The target is acyl carrier protein from Gammaproteobacteria: MEKYSIAQQALLAEVGRILDEPDIRPTDHFIELGGNSMLALQVASMLKEQQIEINVAQLLGDRLENVFIEFTETQLESCE

The starting binder is an antibody Fv: VH: EVKLHQSGAELVNPGASVKISCKAPGYNITKIIVEWVKQRPGHGLEWIGEISARYDATNYNEKFKDKATFTADTSSNTAYMQLSSLTSDDSAVYYCAKDFPKYWGQGTTVTVSS VL: DIELTQSPSSMYASLGERVTITCKASQDIKKYLNWFQQKPGKSPKTLIYHATRLADGVPSRFSGSGSGQDYSLIISSLEFEDMGIYYCLQANRVPFTFGGGTKLELK

Computed backbone of the complex, before any changes:
Amino acid sequence: MEKYSIAQQALLAEVGRILDEPDIRPTDHFIELGGNSMLALQVASMLKEQQIEINVAQLLGDRLENVFIEFTETQLESCE
Amino acid sequence: EVKLHQSGAELVNPGASVKISCKAPGYNITKIIVEWVKQRPGHGLEWIGEISARYDATNYNEKFKDKATFTADTSSNTAYMQLSSLTSDDSAVYYCAKDFPKYWGQGTTVTVSS
Amino acid sequence: DIELTQSPSSMYASLGERVTITCKASQDIKKYLNWFQQKPGKSPKTLIYHATRLADGVPSRFSGSGSGQDYSLIISSLEFEDMGIYYCLQANRVPFTFGGGTKLELK
């Protein structure tokens, strides 16, 4: 039984929110759900605010489960 | 340099519990996903699971779901793993890590005595 | 669970030698494959992430290759400091799983 990481689930949640689509599945394609390049940039921008970076080309061309997820490095406001 | 800092070594009795802390200086605990890993000599490395305070989410390896409990305390900026009902099989080095994991803590040795 | 089979389990190599360590996954892991080095008494140190990306501060003699189910770690010219145990890890699906390790000993 396949189980997705927290980071992969976060991508699915943001795609669902931006496309107003409650039934997002990991095997779906962003474009087939009604996405486009402008909406893909919005997904990427929202995830980046949460320190998650995605490959936008993969979001446009591959299943959601295949989109590579990376984490940005950000210092805390109270860092040390 | 990204570096995670874990609490110190623990010597505990069978049947007790232990709570290991993990801090990521320079990062807000609500902005990272913390991975937990077990290492025993002769048994290699085992992923215990992960927690995100941001997404209020946990994933546990089925093998450890009745052994480990993850929490995060945003006020102290600290992630925790509690191990319960300790036996000799739980004697190991435990790591916290972040980013799939890419960055590792220094490890916390837990020794379960008789 | 996704099984990672690492080869060889141990090896001896000479300084300056090209070393290749392989990791085979039981299914496609979409390049969610990391390589670590661990020296005795130390925590793991990530060398390669996402199959091919060199981690910060890691010497350029280390490289990674592969896709799908087959991945390799390459040390182009072995240095004295490269002795230790090397592990692969997949993070495509939970539970994340590790290879059994490769002990690299200097001749």
């Amino acid at each position: 039984m396949e189980k997705y990481s927290i980071a992969q689930q976060a991508l699915l949640a943001e795609v669902g929110r931006i496309l107003d689509e409650p039934d997002i599945r990991p095997t779906d394609h962003f474009i087939e759900l009604g996405g486009n390049s402008m909406l893909a940039l919005q997904v990427a921008s929202m995830l980046k605010e949460q320190q998650i970076e995605i490959n936008v080309a993969q979001l446009l061309g591959d299943r959601l489960e295949n989109v590579f997820i990376e984490f940005t490095e950000t210092q805390l406001e109270s860092c040390e | 340099e990204v570096k995670l800092h874990q609490s110190g070594a623990e010597l505990v009795n069978p049947g007790a519990s232990v709570k290991i802390s993990c801090k990521a200086p320079g990062y807000n605990i609500t902005k990272i996903i913390v991975e937990w890993v077990k290492q025993r000599p002769g048994h290699g490395l085992e992923w215990i699971g992960e927690i995100s305070a941001r997404y209020d989410a946990t994933n546990y390896n089925e093998k450890f779901k009745d052994k480990a409990t993850f929490t995060a305390d945003t006020s102290s900026n600290t992630a925790y793993m509690q191990l319960s009902s300790l036996t000799s099989d739980d004697s190991a080095v435990y790591y916290c890590a972040k980013d799939f994991p890419k960055y590792w803590g220094q490890g916390t040795t837990v020794t379960v005595s008789s | 669970d996704i099984e990672l089979t690492q080869s060889p389990s141990s090896m001896y190599a000479s300084l300056g030698e090209r070393v290749t360590i392989t990791c085979k996954a039981s299914q496609d892991i979409k390049k969610y494959l990391n390589w670590f080095q661990q020296k005795p008494g130390k925590s793991p140190k990530t060398l390669i992430y996402h199959a091919t990306r060199l981690a910060d501060g890691v010497p350029s003699r280390f490289s990674g290759s592969g896709s799908g189910q087959d991945y390799s770690l390459i040390i182009s010219s072995l240095e004295f400091e490269d002795m230790g145990i090397y592990y692969c890890l997949q993070a495509n699906r939970v539970p994340f799983t590790f290879g059994g390790g490769t002990k690299l000993e200097l001749k």

The site spans the target's N-terminal residues and helix (Lys3 to Glu14), a patch around Gln50, and the stretch from Glu65 to Gln75. Binder residues are labelled heavy or light, and unlabelled residues are the target's. Numbering is sequential along each chain. Every structure, gain, loss and tie here is a computational estimate. Each mutant is made from the baseline, the best design so far, and compared with it.

Light Lys30, in CDR-L1, lies against Asn66. Would you expect light K30R to be a gain or a loss for binding?

Prediction: Seemingly neither, and the baseline stands. The arginine keeps that contact and adds a hydrogen bond to the Glu65 backbone. The two long, positive side chains appear interchangeable here.

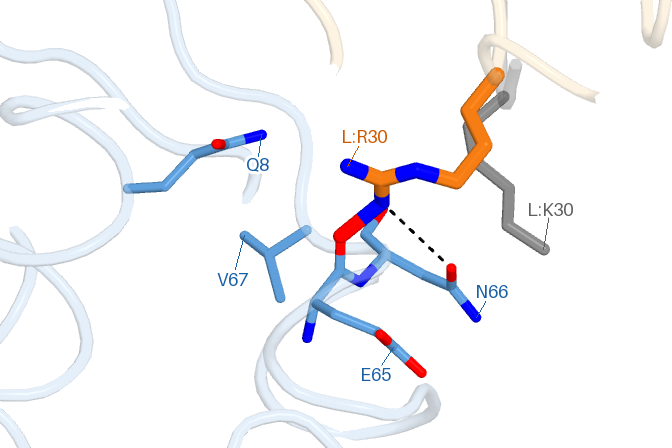
Light K30R near Glu65 and Asn66, with the old side chain gray, the new one orange and target residues blue. In every panel, a dashed line is a polar contact in that particular model; the text counts only contacts that most of the models share.

Heavy Tyr55, in CDR-H2, packs against Ala10, Gln50 and Ile52 and hydrogen-bonds to Gln50. Claim: heavy Y55V is predicted to bind better than the baseline. Agree or disagree?

Prediction: Disagree; it binds worse. Valine only grazes Ile6. It is probably too short to span the target's two helices, and it has no hydroxyl for a hydrogen bond.

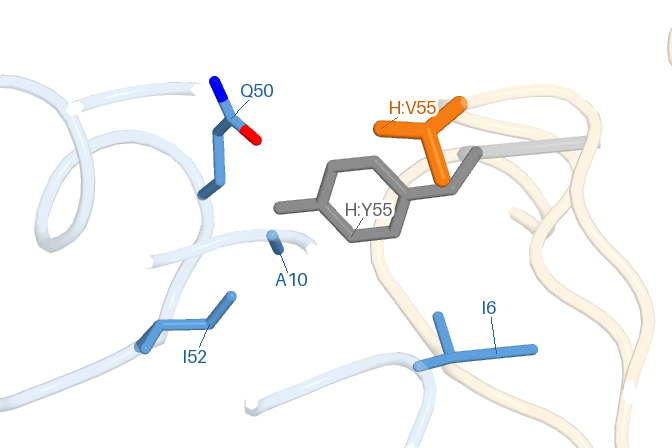
Heavy Y55V with Ile6, Ala10, Gln50 and Ile52.

Heavy Ser52 (CDR-H2) touches Ile6, and light Phe96 (CDR-L3) touches Ser5. Does heavy S52D + light F96Y make the modelled binder less effective?

Prediction: Yes, less effective. Both positions keep their partners, but heavy Tyr55, Ala57 and Phe100 each lose a contact with the N-terminal helix. A charge beside hydrophobic Ile6 may be unwelcome, though either swap could be responsible.

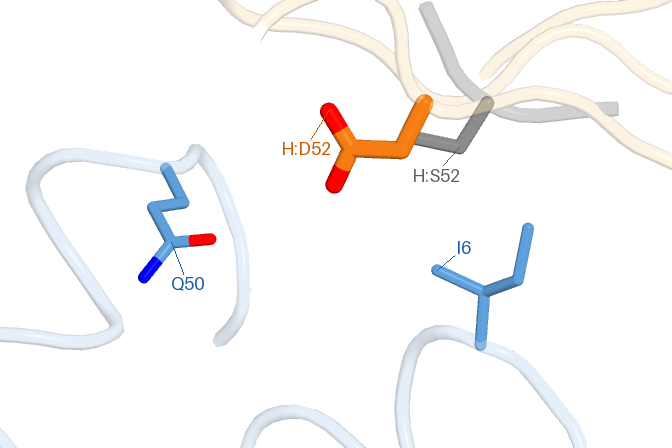
Heavy S52D with Ile6 and Gln50.

Heavy Tyr103 (CDR-H3) packs against Glu73 and hydrogen-bonds to it, while light Gln27 (CDR-L1) has no lasting target contact. Is heavy Y103G + light Q27Y a gain or a loss, in your view?

Prediction: Seemingly a wash. Neither new residue engages the target, and heavy Phe100 loses its packing. Heavy Lys102 gains a salt bridge to Glu70 and a hydrogen bond to the Phe71 backbone, which may compensate.

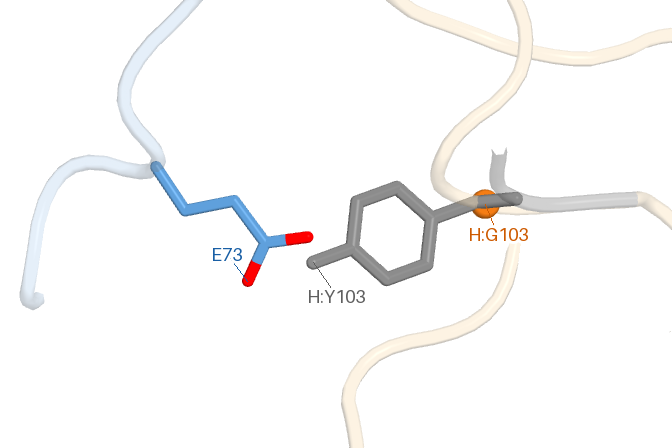
Heavy Y103G with Glu73.

Heavy Asn28 (CDR-H1) rests on Leu76, and heavy Thr58 (CDR-H2) brushes Ile6. Claim: heavy N28Y + T58L improves predicted binding. Agree or disagree?

Prediction: Disagree; it is about equal. The tyrosine packs against Cys79 and hydrogen-bonds to its backbone, while the leucine still only brushes Ile6. Light Tyr32 and Val94 lose contacts, perhaps offsetting any benefit from gripping the target's tail.

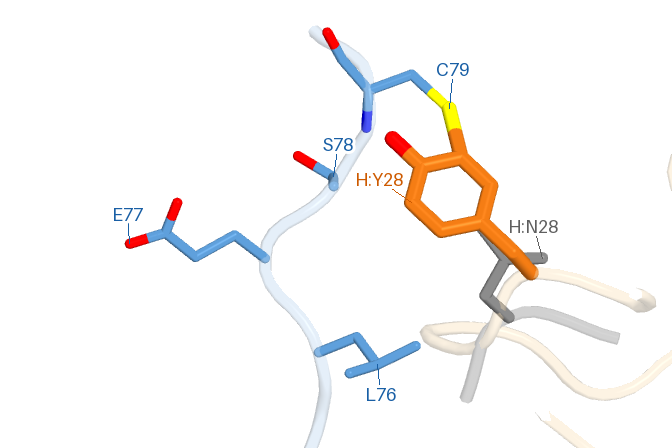
Heavy N28Y beside Leu76 through Cys79.

Heavy Ala57 (CDR-H2) contacts Ile6, and heavy Asp99 (CDR-H3) contacts Phe71. Does heavy A57L + D99S weaken the modelled interaction?

Prediction: No, it strengthens it, and this mutant becomes the baseline. Leucine reaches Gln9 as well as Ile6, and serine stays against Phe71. Covering more of the helix could help, as could removing a negative charge near Glu70 and Glu73. The two effects cannot be separated.

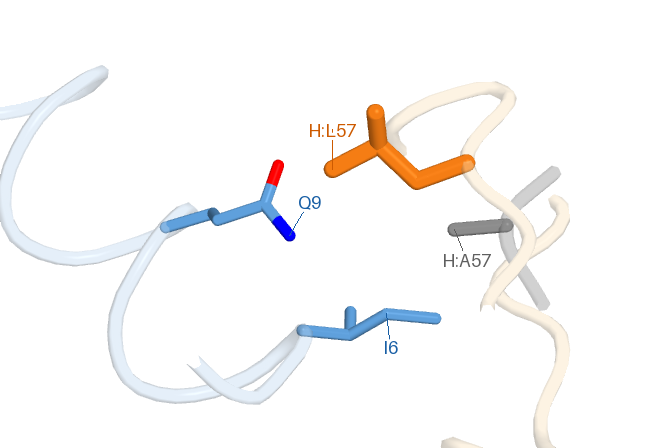
Heavy A57L with Ile6 and Gln9.

Heavy Tyr27 (CDR-H1) now sits against Thr74, and heavy Leu57 covers Ile6 and Gln9. Would you call heavy Y27W + L57E a gain or a loss?

Prediction: Seemingly a large loss. Tryptophan only skims Leu76, and glutamate hardly meets Ile6 or Gln9. A carboxylate is probably a poor replacement for leucine on this nonpolar patch, although the bulkier ring may share the blame.

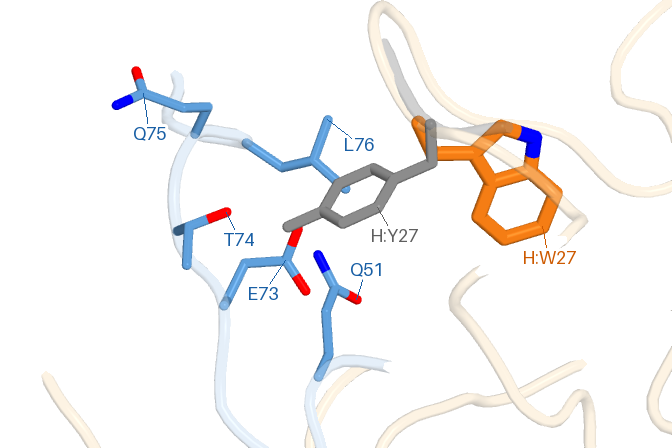
Heavy Y27W with Gln51 and Glu73 through Leu76.

Heavy Tyr103 hydrogen-bonds to Glu73, and light Arg53 (CDR-L2) forms a salt bridge with Glu70. Claim: heavy Y103N + light R53F is expected to outbind the baseline. Agree or disagree?

Prediction: Disagree; the two are roughly level. Asparagine preserves the hydrogen bond, while phenylalanine finds no stable partner. Neither the heavy Tyr103 ring nor this salt bridge seems essential.

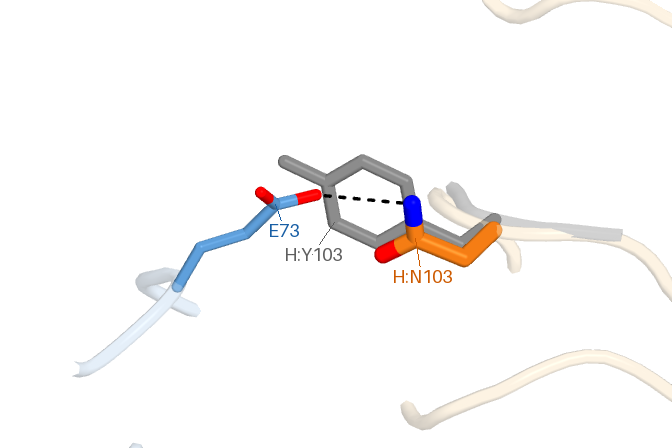
Heavy Y103N with Glu73.

Light Asp56, in CDR-L2, lies close to the similarly charged Glu73. Does light D56N make the binder less effective in the model?

Prediction: No, equally effective. The neutral amide makes only glancing contact with Glu73, and heavy Tyr103 loses its hydrogen bond there. The repulsion may have been mild, or its relief may be cancelled by lost contacts.

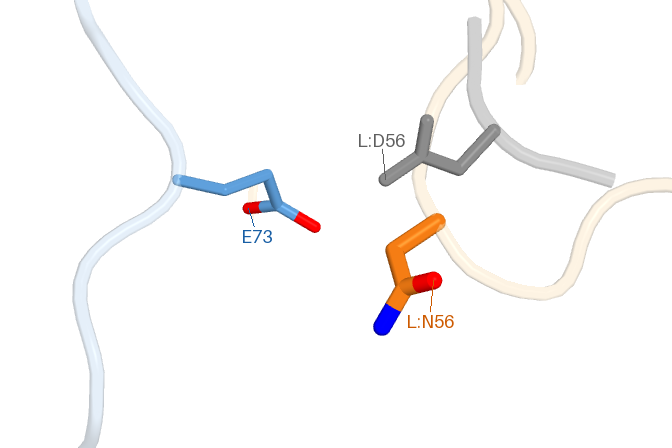
Light D56N with Glu73.

In the present baseline, heavy Tyr55 packs against Ala10 and Gln50 and hydrogen-bonds to Glu14. Is heavy Y55N a gain or a loss?

Prediction: Seemingly a loss. Asparagine scarcely reaches Ile6, Ala10 and Gln50, and the bond to Glu14 disappears. A short polar residue falls behind just as the short nonpolar one did, suggesting that tyrosine's reach and ring matter.

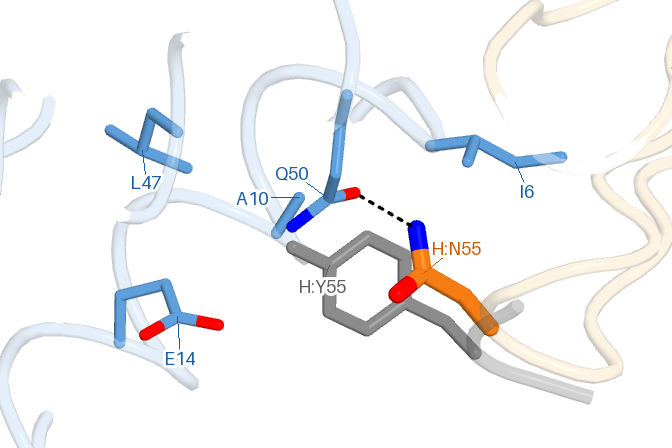
Heavy Y55N with Ile6, Ala10, Glu14 and Gln50.

Heavy Phe100, in CDR-H3, packs against Phe71. Claim: heavy F100G is a better predicted binder than the baseline. Agree or disagree?

Prediction: Agree, it binds better and becomes the baseline. Glycine hardly touches Phe71, but heavy Lys98 gains a salt bridge to Glu73 and heavy Ser99 a hydrogen bond to it. Light Asp56 also no longer sits close to Glu73. Removing the side chain plausibly lets the loop settle into these interactions.

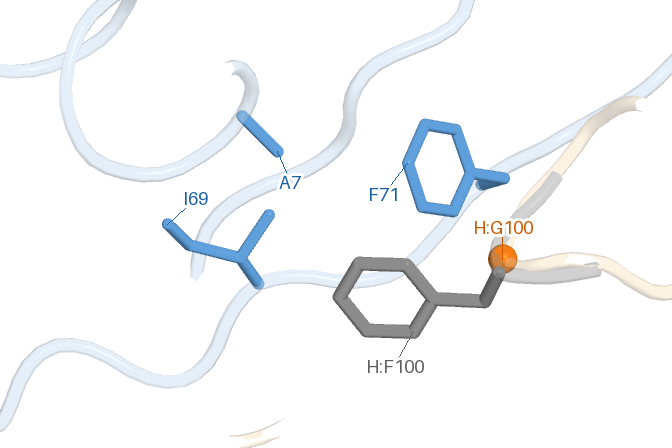
Heavy F100G with Ala7, Ile69 and Phe71.

Heavy Glu50 (CDR-H2) packs against Ile6 and hydrogen-bonds to its backbone. Light Tyr32 (CDR-L1) hydrogen-bonds to the Ile69 backbone. Does heavy E50Y + light Y32S reduce predicted binding?

Prediction: Yes, greatly. No reliable bound arrangement emerges, so new contacts cannot be read. The pair replaces two anchors to the target's backbone at once, and either might account for the drop.

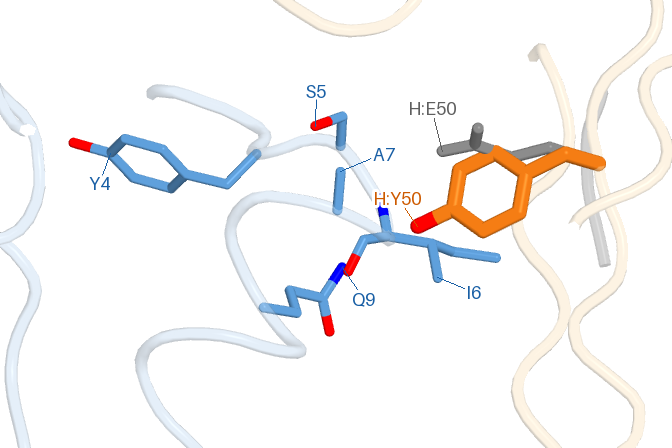
Heavy E50Y laid onto the earlier design's pose, with Tyr4, Ser5, Ile6, Ala7 and Gln9.

Heavy Arg54 (CDR-H2) leans on Gln50, while light Lys31 (CDR-L1) makes no persistent target contact. Would you expect a gain or a loss from heavy R54H + light K31G?

Prediction: Seemingly a gain, and both swaps are carried forward. Histidine stays against Gln50, glycine remains out of contact, and heavy Asn59 gains a hydrogen bond to Gln9. These small changes do not clearly explain the improvement or show which swap supplies it.

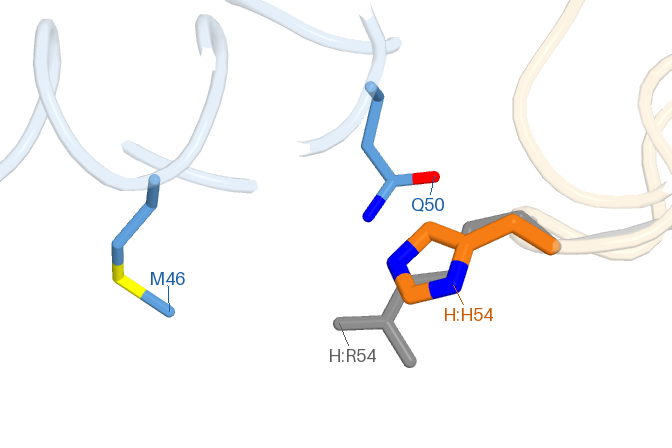
Heavy R54H with Met46 and Gln50.

Heavy Gly100 grazes Phe71, and light Phe96 rests against Ser5. Claim: heavy G100D + light F96I binds better in the model. Agree or disagree?

Prediction: Disagree; it binds far worse. Aspartate presses against Phe71, isoleucine loses Ser5, and heavy Tyr55 lets go of Glu14. Restoring a side chain may crowd CDR-H3, and this one brings negative charge toward an acidic stretch. The missing light Phe96 ring could also contribute.

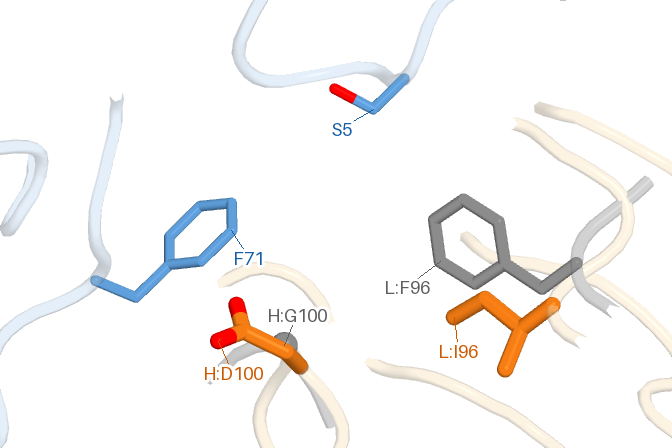
Heavy G100D + light F96I with Ser5 and Phe71.

Heavy Glu50 holds the Ile6 backbone. Light Val94 (CDR-L3) packs along Lys3, Tyr4 and Ser5 and forms a main-chain hydrogen bond with Lys3. Does heavy E50F + light V94D make the modelled binder less effective?

Prediction: Yes, much less, with no trustworthy pose to inspect. Phenylalanine cannot reproduce the glutamate's hydrogen bond, and aspartate may spoil the valine's packing. Both aromatic replacements of heavy Glu50 accompany large losses, though neither is tested alone.

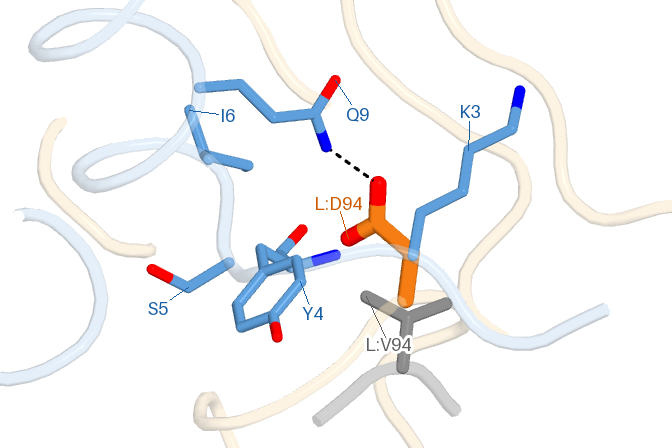
Light V94D with Lys3, Tyr4, Ser5, Ile6 and Gln9.

The best design overall carries heavy R54H + A57L + D99S + F100G and light K31G. It is predicted to bind far better than the start, with a confidently modelled interface.

Its sequence is: VH: EVKLHQSGAELVNPGASVKISCKAPGYNITKIIVEWVKQRPGHGLEWIGEISAHYDLTNYNEKFKDKATFTADTSSNTAYMQLSSLTSDDSAVYYCAKSGPKYWGQGTTVTVSS VL: DIELTQSPSSMYASLGERVTITCKASQDIKGYLNWFQQKPGKSPKTLIYHATRLADGVPSRFSGSGSGQDYSLIISSLEFEDMGIYYCLQANRVPFTFGGGTKLELK

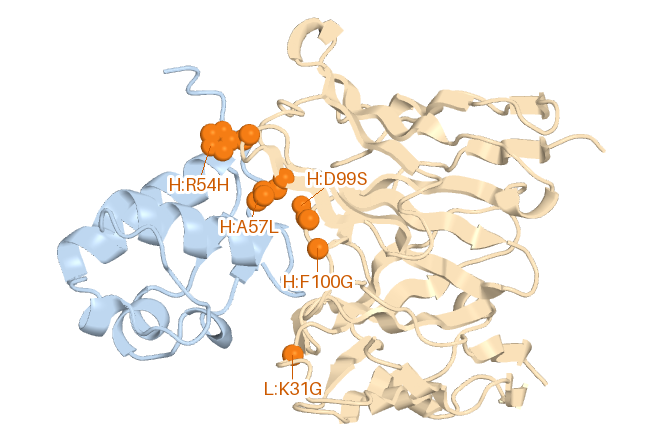
The final complex, with the target pale blue, the binder pale orange and side chains that differ from the start as orange spheres.

The predictions favor a close grip on the target's N-terminal segment. Heavy Glu50 supplies a hydrogen-bond acceptor for the Ile6 backbone, heavy Ile33 and Leu57 give nonpolar cover to Ile6, and light Val94 and Phe96 pack around Ser5. Heavy position 55 is best served by tyrosine, which spans Ala10, Glu14 and Gln50, with heavy His54 alongside.

On the acidic stretch, they favor glycine at heavy position 100, with heavy Lys98, Ser99 and Lys102 offering positive charges and a hydrogen bond to Glu73. The hydroxyl of light Tyr32 holds the Ile69 backbone. Heavy positions 28 and 103 and light positions 30, 53 and 56 appear tolerant of the swaps tried.

The predictions argue against short side chains at heavy position 55. From paired swaps only, they also argue against aromatics at heavy position 50 and new carboxylates at heavy positions 52, 57 and 100 or light position 94.